Antibody Fv designs against a FeoA-like domain

The target was a ferrous iron transporter FeoA-like domain-containing protein from Phycisphaerales.

Target sequence: MVATESQQVYTVGVIVTEPTRTKPIRLTQLAQGQSARLDSSSLPDIQTEELRAMGLGPECELRVCKMGEPCIIWLGSGAGGCRIALAKKLADHLHVRPC

Starting Fv, with VH and VL each numbered sequentially: VH: QVQLVQSGAEVKKPGSSVKVSCKASGGNYGYSFWGWVRQAPGQGLEWVGSVIPVYGDPNYARKFQGRVTITADKSSNIAYMELTSLRFEDTAVYYCARNSHKELSGGIVRAEGGLTVWGQGTTVTVSS VL: QSALTQPPSASGSPGQSVTISCTGTYNDKEYIEFVSWYQQHAGKVPKLMIFEVSKRPSGVPDRFSGSKSGNTASLTVSGLQAEDEADYYCSSENEIGIIYVFGGGTKLTVL

Structure prediction before any mutation:
Amino acid sequence: MVATESQQVYTVGVIVTEPTRTKPIRLTQLAQGQSARLDSSSLPDIQTEELRAMGLGPECELRVCKMGEPCIIWLGSGAGGCRIALAKKLADHLHVRPC
Amino acid sequence: QVQLVQSGAEVKKPGSSVKVSCKASGGNYGYSFWGWVRQAPGQGLEWVGSVIPVYGDPNYARKFQGRVTITADKSSNIAYMELTSLRFEDTAVYYCARNSHKELSGGIVRAEGGLTVWGQGTTVTVSS
Amino acid sequence: QSALTQPPSASGSPGQSVTISCTGTYNDKEYIEFVSWYQQHAGKVPKLMIFEVSKRPSGVPDRFSGSKSGNTASLTVSGLQAEDEADYYCSSENEIGIIYVFGGGTKLTVL
Repeated sequence: MVATESQQVYTVGVIVTEPTRTKPIRLTQLAQGQSARLDSSSLPDIQTEELRAMGLGPECELRVCKMGEPCIIWLGSGAGGCRIALAKKLADHLHVRPC
Repeated sequence: QVQLVQSGAEVKKPGSSVKVSCKASGGNYGYSFWGWVRQAPGQGLEWVGSVIPVYGDPNYARKFQGRVTITADKSSNIAYMELTSLRFEDTAVYYCARNSHKELSGGIVRAEGGLTVWGQGTTVTVSS
Repeated sequence: QSALTQPPSASGSPGQSVTISCTGTYNDKEYIEFVSWYQQHAGKVPKLMIFEVSKRPSGVPDRFSGSKSGNTASLTVSGLQAEDEADYYCSSENEIGIIYVFGGGTKLTVL
């Protein structure tokens, strides 16, 4: 389930509105080749911590190498990337914001 | 430490089939990559195909499409490569090999490239 | 069949550095990003020396290094030693790490 948020920010004498952010979607909703950043995880803490230890987090761009069973994603940039295979059931518990 | 032990040498006639087995010592690695590489006498390494048992369908080099079947049984930790319609040029040592990986909690696998563990090889000789 | 092109031979004297090239003919950049190098002594099984362009497995000496520039990967062996005499193969895999292709191999001779 994905929701769009709108924000308004006020400064002295001027109204400033920020663009509406895209709603998070499930990782499994990305297409092969598409990039995104992690928004949230509903996996148990142990599994979430393991993924974060490998670099899966909001600060790291991921890219879908294969969407299927398994889902294969690539974390990082350049020649030093890391590949992770996830069962599709687990990938359904990861929400991402497309880049 | 994982070790790969392959079935013994085979002598086959043209037109027949061969099935080579590869058993890993160590736990059940259903998420493990099983690769097959061959080397004809005096020649280089040639990729045949691979499978990851939990994720199903094998991948084959185009040259072997239609003649090779690669399977693996995650419960017994044995992989197989079967090559049919054998030709003289199929004479080679056939290696099984696995990449480095780290299995994490429940269906998460960190895969690294490169074939880190190799079987001892199985010599298949095709002669009339 | 995609080809990875290696020189058939290379040589150097003990203590020198030797670089072995591996040039792809692919139009697909993903395959070039995942190059590995294997060492094979006569009568032995191959041994992984470099993966993912420049990473060394545990136990491989740091005098073995890998790099990539454009469509060419390179293996450099510095401080050349007699035991480095072997055949060397590059290989690449697609982005998902399932398919390998090998170069034709380079016979490295230590003079």

All structures and binding changes described here were predicted by computer, and none was measured.

1. The first design combined VH F33I and VH Y55N. F33, in CDR-H1, had no stable contact with the target, while Y55, in CDR-H2, lay against target E69 and P70. Set against the starting Fv, the variant was predicted to be a stronger binder, and it became the incumbent. I33 remained out of contact, and N55 only grazed target K66, E69 and P70. However, VH Y31 gained a hydrogen bond to target E69 and VH V54 settled against that residue, while VL E52 lost its salt bridge to target R83. Removing the ring may have let its neighbors approach, although the two substitutions were not tested apart.

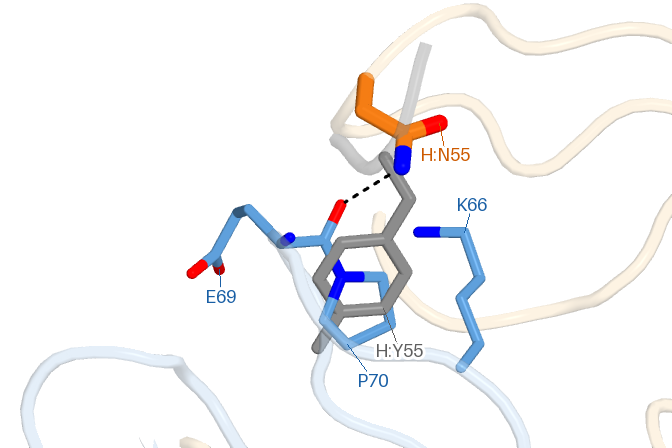
VH Y55N near target K66, E69 and P70, with the old binder overlaid on the new pose, the old side chain gray, the new one orange and target residues blue. Throughout, dashed lines are the polar contacts of just the one model drawn; the text goes by what most predictions agree on, which may be fewer bonds.

2. VH V109I altered a CDR-H3 residue whose backbone was hydrogen-bonded to that of target A85. The change seemed to hurt predicted binding, and the incumbent stayed. The backbone bond survived, but VL E93 lost its salt bridge to target R83, while VL gained contacts with target I72, W74 and G81. The extra carbon found no partner and may have shifted the fit nearby.

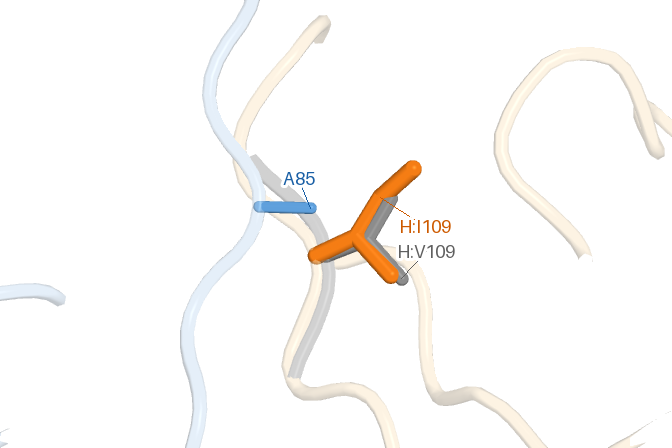
VH V109I beside target A85.

3. VH G106E replaced a CDR-H3 glycine that only brushed target Q47 and L90. On this prediction, the substitution made binding stronger, and it was carried forward. E106 touched the same residues just as lightly, and VH S105 lost a backbone hydrogen bond to target E50. The contacts did not explain the gain, though replacing glycine can make a loop less flexible.

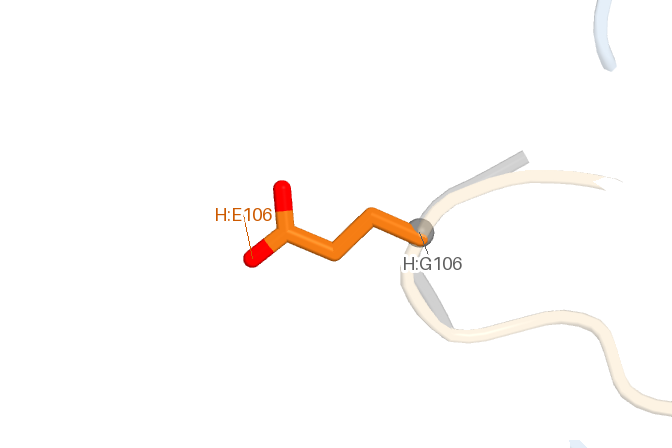
VH G106E, with no target residue near enough to be drawn.

4. VH Y31F was paired with VH G107S. Y31, in CDR-H1, hydrogen-bonded to target E69 and rested on P70 and A87, while G107, in CDR-H3, made a backbone hydrogen bond with target A87. Predicted affinity showed a large decline from the incumbent, and the pair was dropped. Lacking the hydroxyl, F31 lost the bond to E69 and lay on target P70, A85, L86 and A87. S107 kept its backbone bond, but VH S105, I108 and R110 lost contacts with target E50, Q47 and M54, respectively, although I108 gained M54. The missing hydroxyl, a loop disturbed by serine, or both could have been responsible.

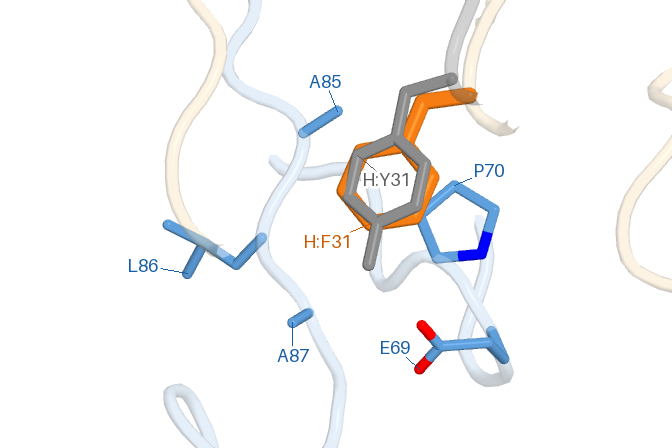
VH Y31F among target E69, P70, A85, L86 and A87.

5. VL N94S changed a CDR-L3 residue at the fringe of target R83. Here the substitution kept modelled binding about steady, and it was not retained. S94 was equally peripheral, so one small polar side chain apparently served as well as another.

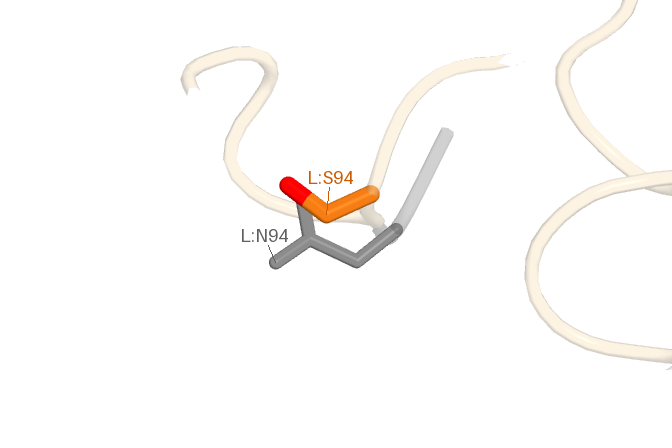
VL N94S, with no target residue close enough to appear.

6. VH A111L came with VL I32D. A111, in CDR-H3, formed a backbone hydrogen bond with target R83, and I32, in CDR-L1, had no lasting target contact. With both introduced, the computed verdict was improvement, and this design became the incumbent. L111 kept the backbone bond and added side-chain contact with target I72, R83 and A85, while VH R110 reached target I84. D32 stayed off the target. Leucine plausibly covered a largely nonpolar patch that alanine was too short to reach, but a contribution from D32 could not be excluded.

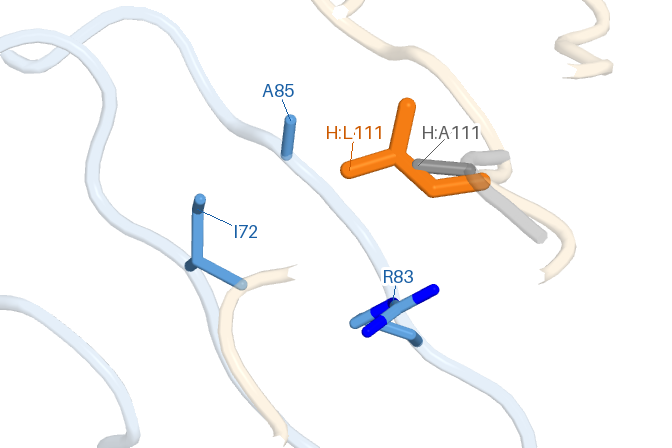
VH A111L with target I72, R83 and A85.

7. The next design carried VL F34H and VL E95D. F34, in CDR-L1, lay against target W74 and R83. E95, in CDR-L3, formed a salt bridge with target R63, touched C65 and hydrogen-bonded through its backbone to R83. The variant was predicted to bind about as well as the incumbent, which remained in place. H34 still met W74 and now hydrogen-bonded to R83, and D95 reproduced the glutamate's contacts. Keeping a ring and a negative charge probably preserved what mattered.

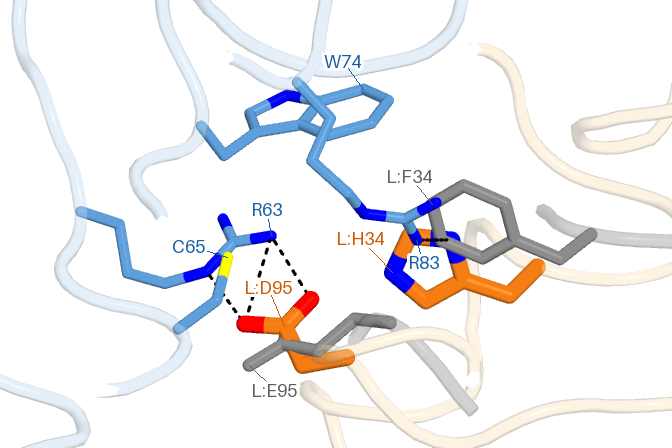
VL F34H and VL E95D with target R63, C65, W74 and R83.

8. VL F34G was combined with VL I96R. F34 rested on target W74 and R83, and I96, in CDR-L3, on target C65 and K66. The changes seemed to weaken computed binding and were discarded. G34 had no stable contact, and R96 only skimmed target K66, I72 and R83. Losing the ring could have uncovered W74, and arginine brought positive charge near two basic target residues. Either might account for the decline.

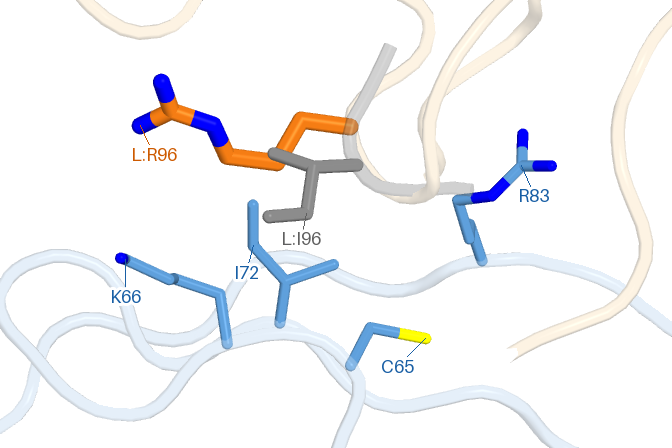
VL I96R near target C65, K66, I72 and R83.

9. VH E112Y and VL I96L replaced a CDR-H3 glutamate that scarcely reached target R83 and the isoleucine lying on target C65 and K66. On this prediction, binding was essentially no different, so neither was kept. Y112 remained marginal, while L96 held both contacts and added target I72. Leucine appeared to be an adequate stand-in whose extra reach brought little.

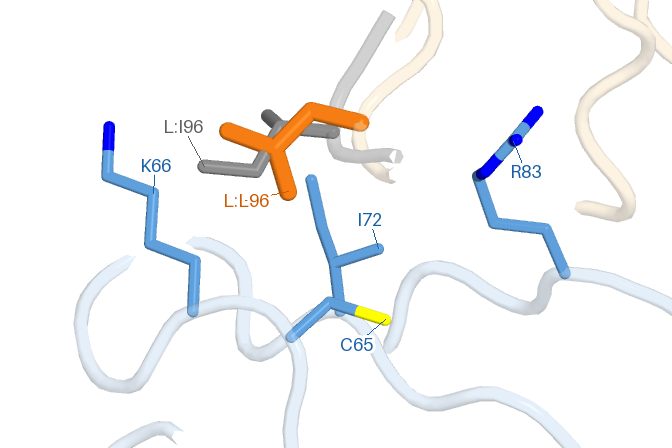
VL I96L with target C65, K66, I72 and R83.

10. VH I108G was made together with VL F34Y. I108, in CDR-H3, nestled against target Q47, L51, L86 and L90, and F34 lay on target W74 and R83. Expected affinity fell far below that of the incumbent, and the design was set aside. G108 made only glancing contact with target A85 and L86, and VH R110 lost target I84. Y34 kept W74 but not R83. Emptying a leucine-lined hydrophobic site was the likelier cause, although the tyrosine was not tested alone.

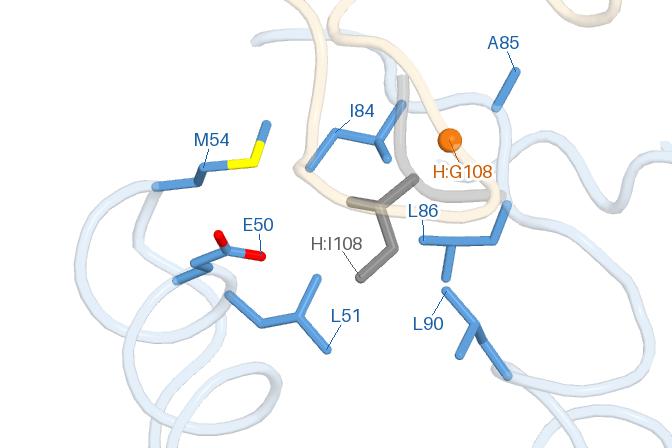
VH I108G amid target residues including L51, A85, L86 and L90.

11. VL I96Y put an aromatic ring in place of the isoleucine touching target C65 and K66. Here predicted binding held roughly level, and the incumbent stood. Like leucine, tyrosine kept both contacts and added target I72. The site apparently had room for bulk without rewarding it.

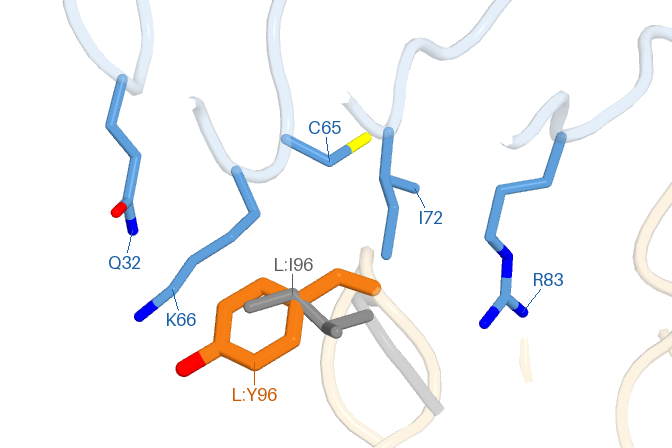
VL I96Y near target C65, K66, I72 and R83.

12. VH I52M was paired with VL K55W. I52, in CDR-H2, rested on target P70, and K55, in CDR-L2, lightly touched target G81. With these introduced, the modelled verdict was no appreciable change, and both were left behind. M52 extended to target I72, and W55 hydrogen-bonded to the backbone of target A79. Among other shifts, VH N55 lost its hydrogen bond to the backbone of target E69, so gains and losses may have cancelled.

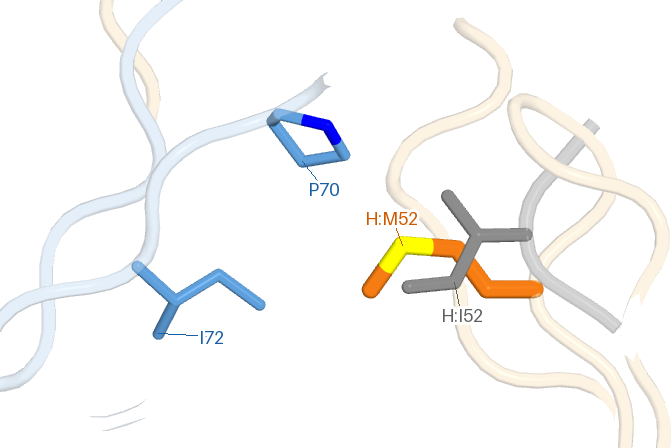
VH I52M beside target P70 and I72.

13. VH V54G and VH E112D shortened a CDR-H2 valine lying on target E69 and P70 and the glutamate at the edge of target R83. Against the incumbent, the variant was predicted to be a roughly equivalent binder, and it was not adopted. G54 retained only a trace of contact with E69, D112 stayed peripheral, and VH Y31 gained target A85. The valine's packing therefore seemed dispensable.

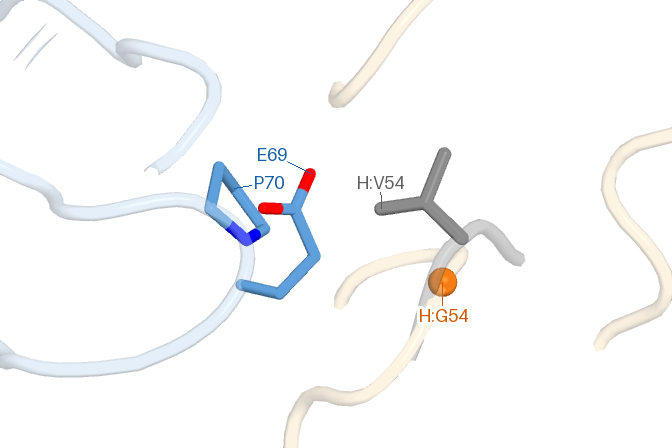
VH V54G near target E69 and P70.

14. VH D57E came with VL I96S. D57, in CDR-H2, had no persistent target contact, while I96 touched target C65 and K66. The changes seemed to help predicted binding, and both entered the incumbent. E57 made no stable contact either. S96 kept C65, and VL I98 took over the contact with K66. A smaller residue may have let CDR-L3 settle differently, but the contacts did not clearly explain the gain or assign it to one substitution.

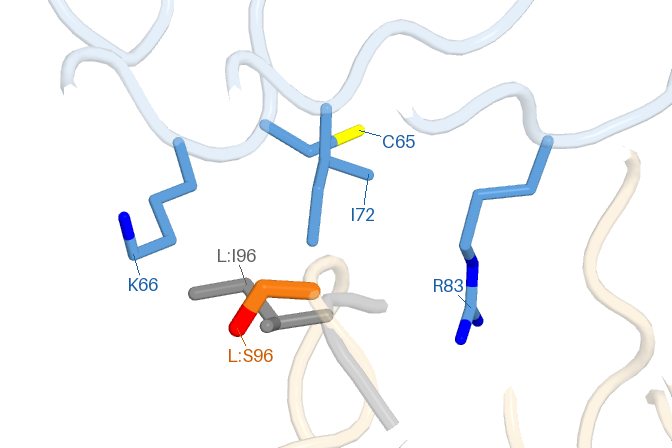
VL I96S with target C65, K66, I72 and R83.

15. VH N55K was combined with VH R110M. N55 touched target E69 and hydrogen-bonded to its backbone, while R110, in CDR-H3, lay along target M54 and I84. On this prediction, the pair left binding much the same, and the incumbent was kept. K55 still touched E69, but lost the hydrogen bond and formed no salt bridge. M110 kept both contacts, suggesting that arginine had served through its nonpolar stem more than its charge.

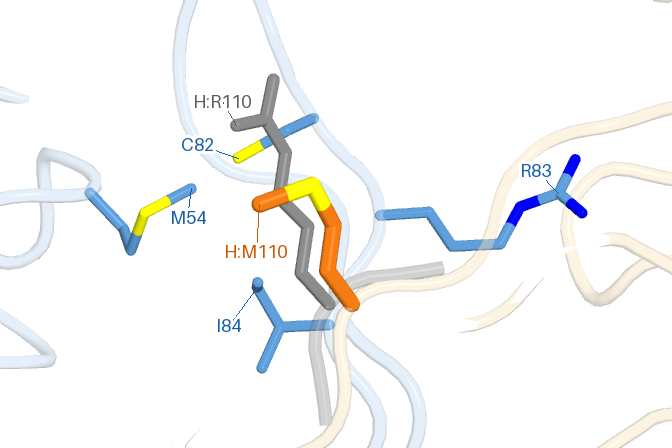
VH R110M with target M54, C82, R83 and I84.

16. VH S105I and VL D28T replaced a CDR-H3 serine hydrogen-bonded to target E50 and a CDR-L1 aspartate with no regular target contact. Predicted affinity showed no real departure from the incumbent, and neither was carried forward. I105 gave up the hydrogen bond and leaned on target I46 and Q47, while T28 remained out of contact. VH L104 gained target E50, and VH R110 lost target I84. New packing may have offset the lost polar bond.

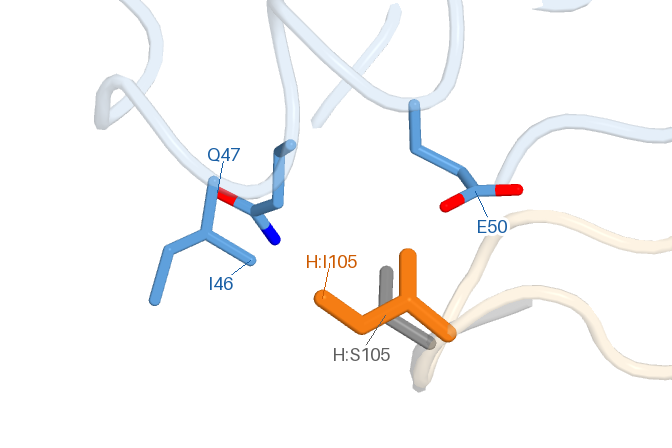
VH S105I near target I46, Q47 and E50.

17. VH V109P was made with VL E95D. V109 shared a backbone hydrogen bond with target A85, and E95 engaged target R63, C65 and R83. Here the substitutions sharply lowered computed binding and were dropped. D95 kept all three partners, including the salt bridge to R63. P109 retained a backbone bond to A85 and packed against it, but despite a few gains elsewhere, VH I108 lost target L90 and VH R110 lost target I84. Because E95D had been tolerated in design 7, proline was the likelier cause. It lacks an amide hydrogen and restricts the backbone, which could distort pairing with a target strand.

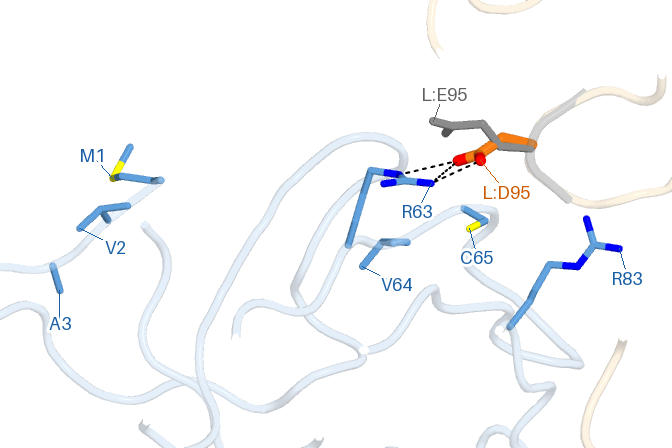
VL E95D with target residues including R63, C65 and R83.

18. VH I108Y enlarged the residue seated against target Q47, L51, L86 and L90. With tyrosine introduced, the predicted verdict was severe impairment, and the incumbent stayed. Y108 kept the three leucines, exchanged Q47 for target E50 and M54, and hydrogen-bonded to E50, while VH R110 lost target I84. The ring probably fitted poorly and displaced the loop despite its added contacts. Together with the glycine design, this suggested a site suited to a medium-sized aliphatic side chain.

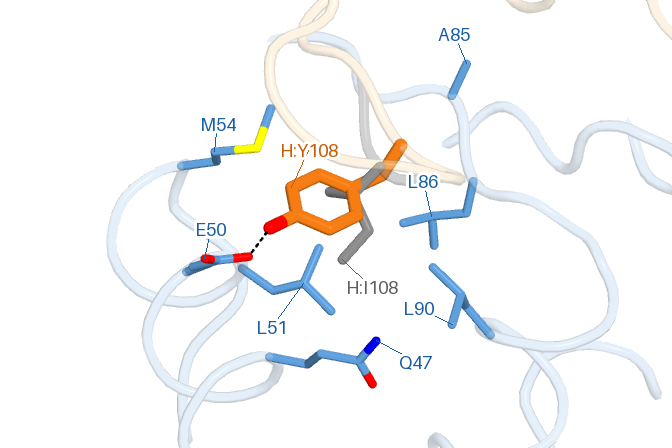
VH I108Y among target Q47, E50, L51, M54, L86 and L90.

The best design overall was design 14, which carried VH F33I, Y55N, D57E, G106E and A111L, with VL I32D and I96S. It was predicted to bind far better than the starting Fv, with a confidently modelled interface.

Final sequence: VH: QVQLVQSGAEVKKPGSSVKVSCKASGGNYGYSIWGWVRQAPGQGLEWVGSVIPVNGEPNYARKFQGRVTITADKSSNIAYMELTSLRFEDTAVYYCARNSHKELSEGIVRLEGGLTVWGQGTTVTVSS VL: QSALTQPPSASGSPGQSVTISCTGTYNDKEYDEFVSWYQQHAGKVPKLMIFEVSKRPSGVPDRFSGSKSGNTASLTVSGLQAEDEADYYCSSENESGIIYVFGGGTKLTVL

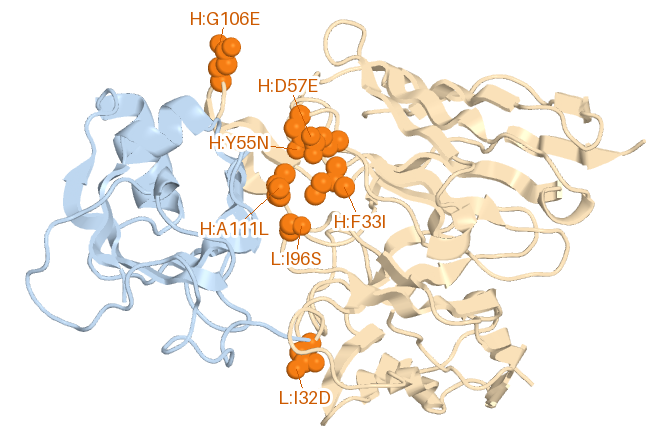
The final complex, with the target pale blue, the binder pale orange and side chains that differ from the start as orange spheres.

The predictions favored an interface built on CDR-H3, with the backbones of VH G107, V109 and L111 hydrogen-bonded to target A87, A85 and R83. They favored isoleucine at VH 108 against target L51, L86 and L90, valine at VH 109, and a long side chain, arginine or methionine, at VH 110 over target M54 and I84. Glutamate at VH 106 helped without an evident contact, and leucine at VH 111, covering target I72 and A85, belonged to an improved pair.

Around that core, the favored designs kept tyrosine at VH 31 for target E69, a ring at VL 34 against target W74, and acidic residues at VL 93 and 95 facing target R83 and R63. VL 96 accepted several uncharged residues, with serine in the best design, while VH 54, 105 and 112 and VL 94 appeared tolerant.

The clearest substitutions to avoid were VH I108Y and V109I, each of which lowered predicted binding alone. VH I108G and V109P were also suspect, as were the pairs VH Y31F with G107S and VL F34G with I96R. Across these predictions, preserving the fit of CDR-H3 seemed to matter more than adding contacts.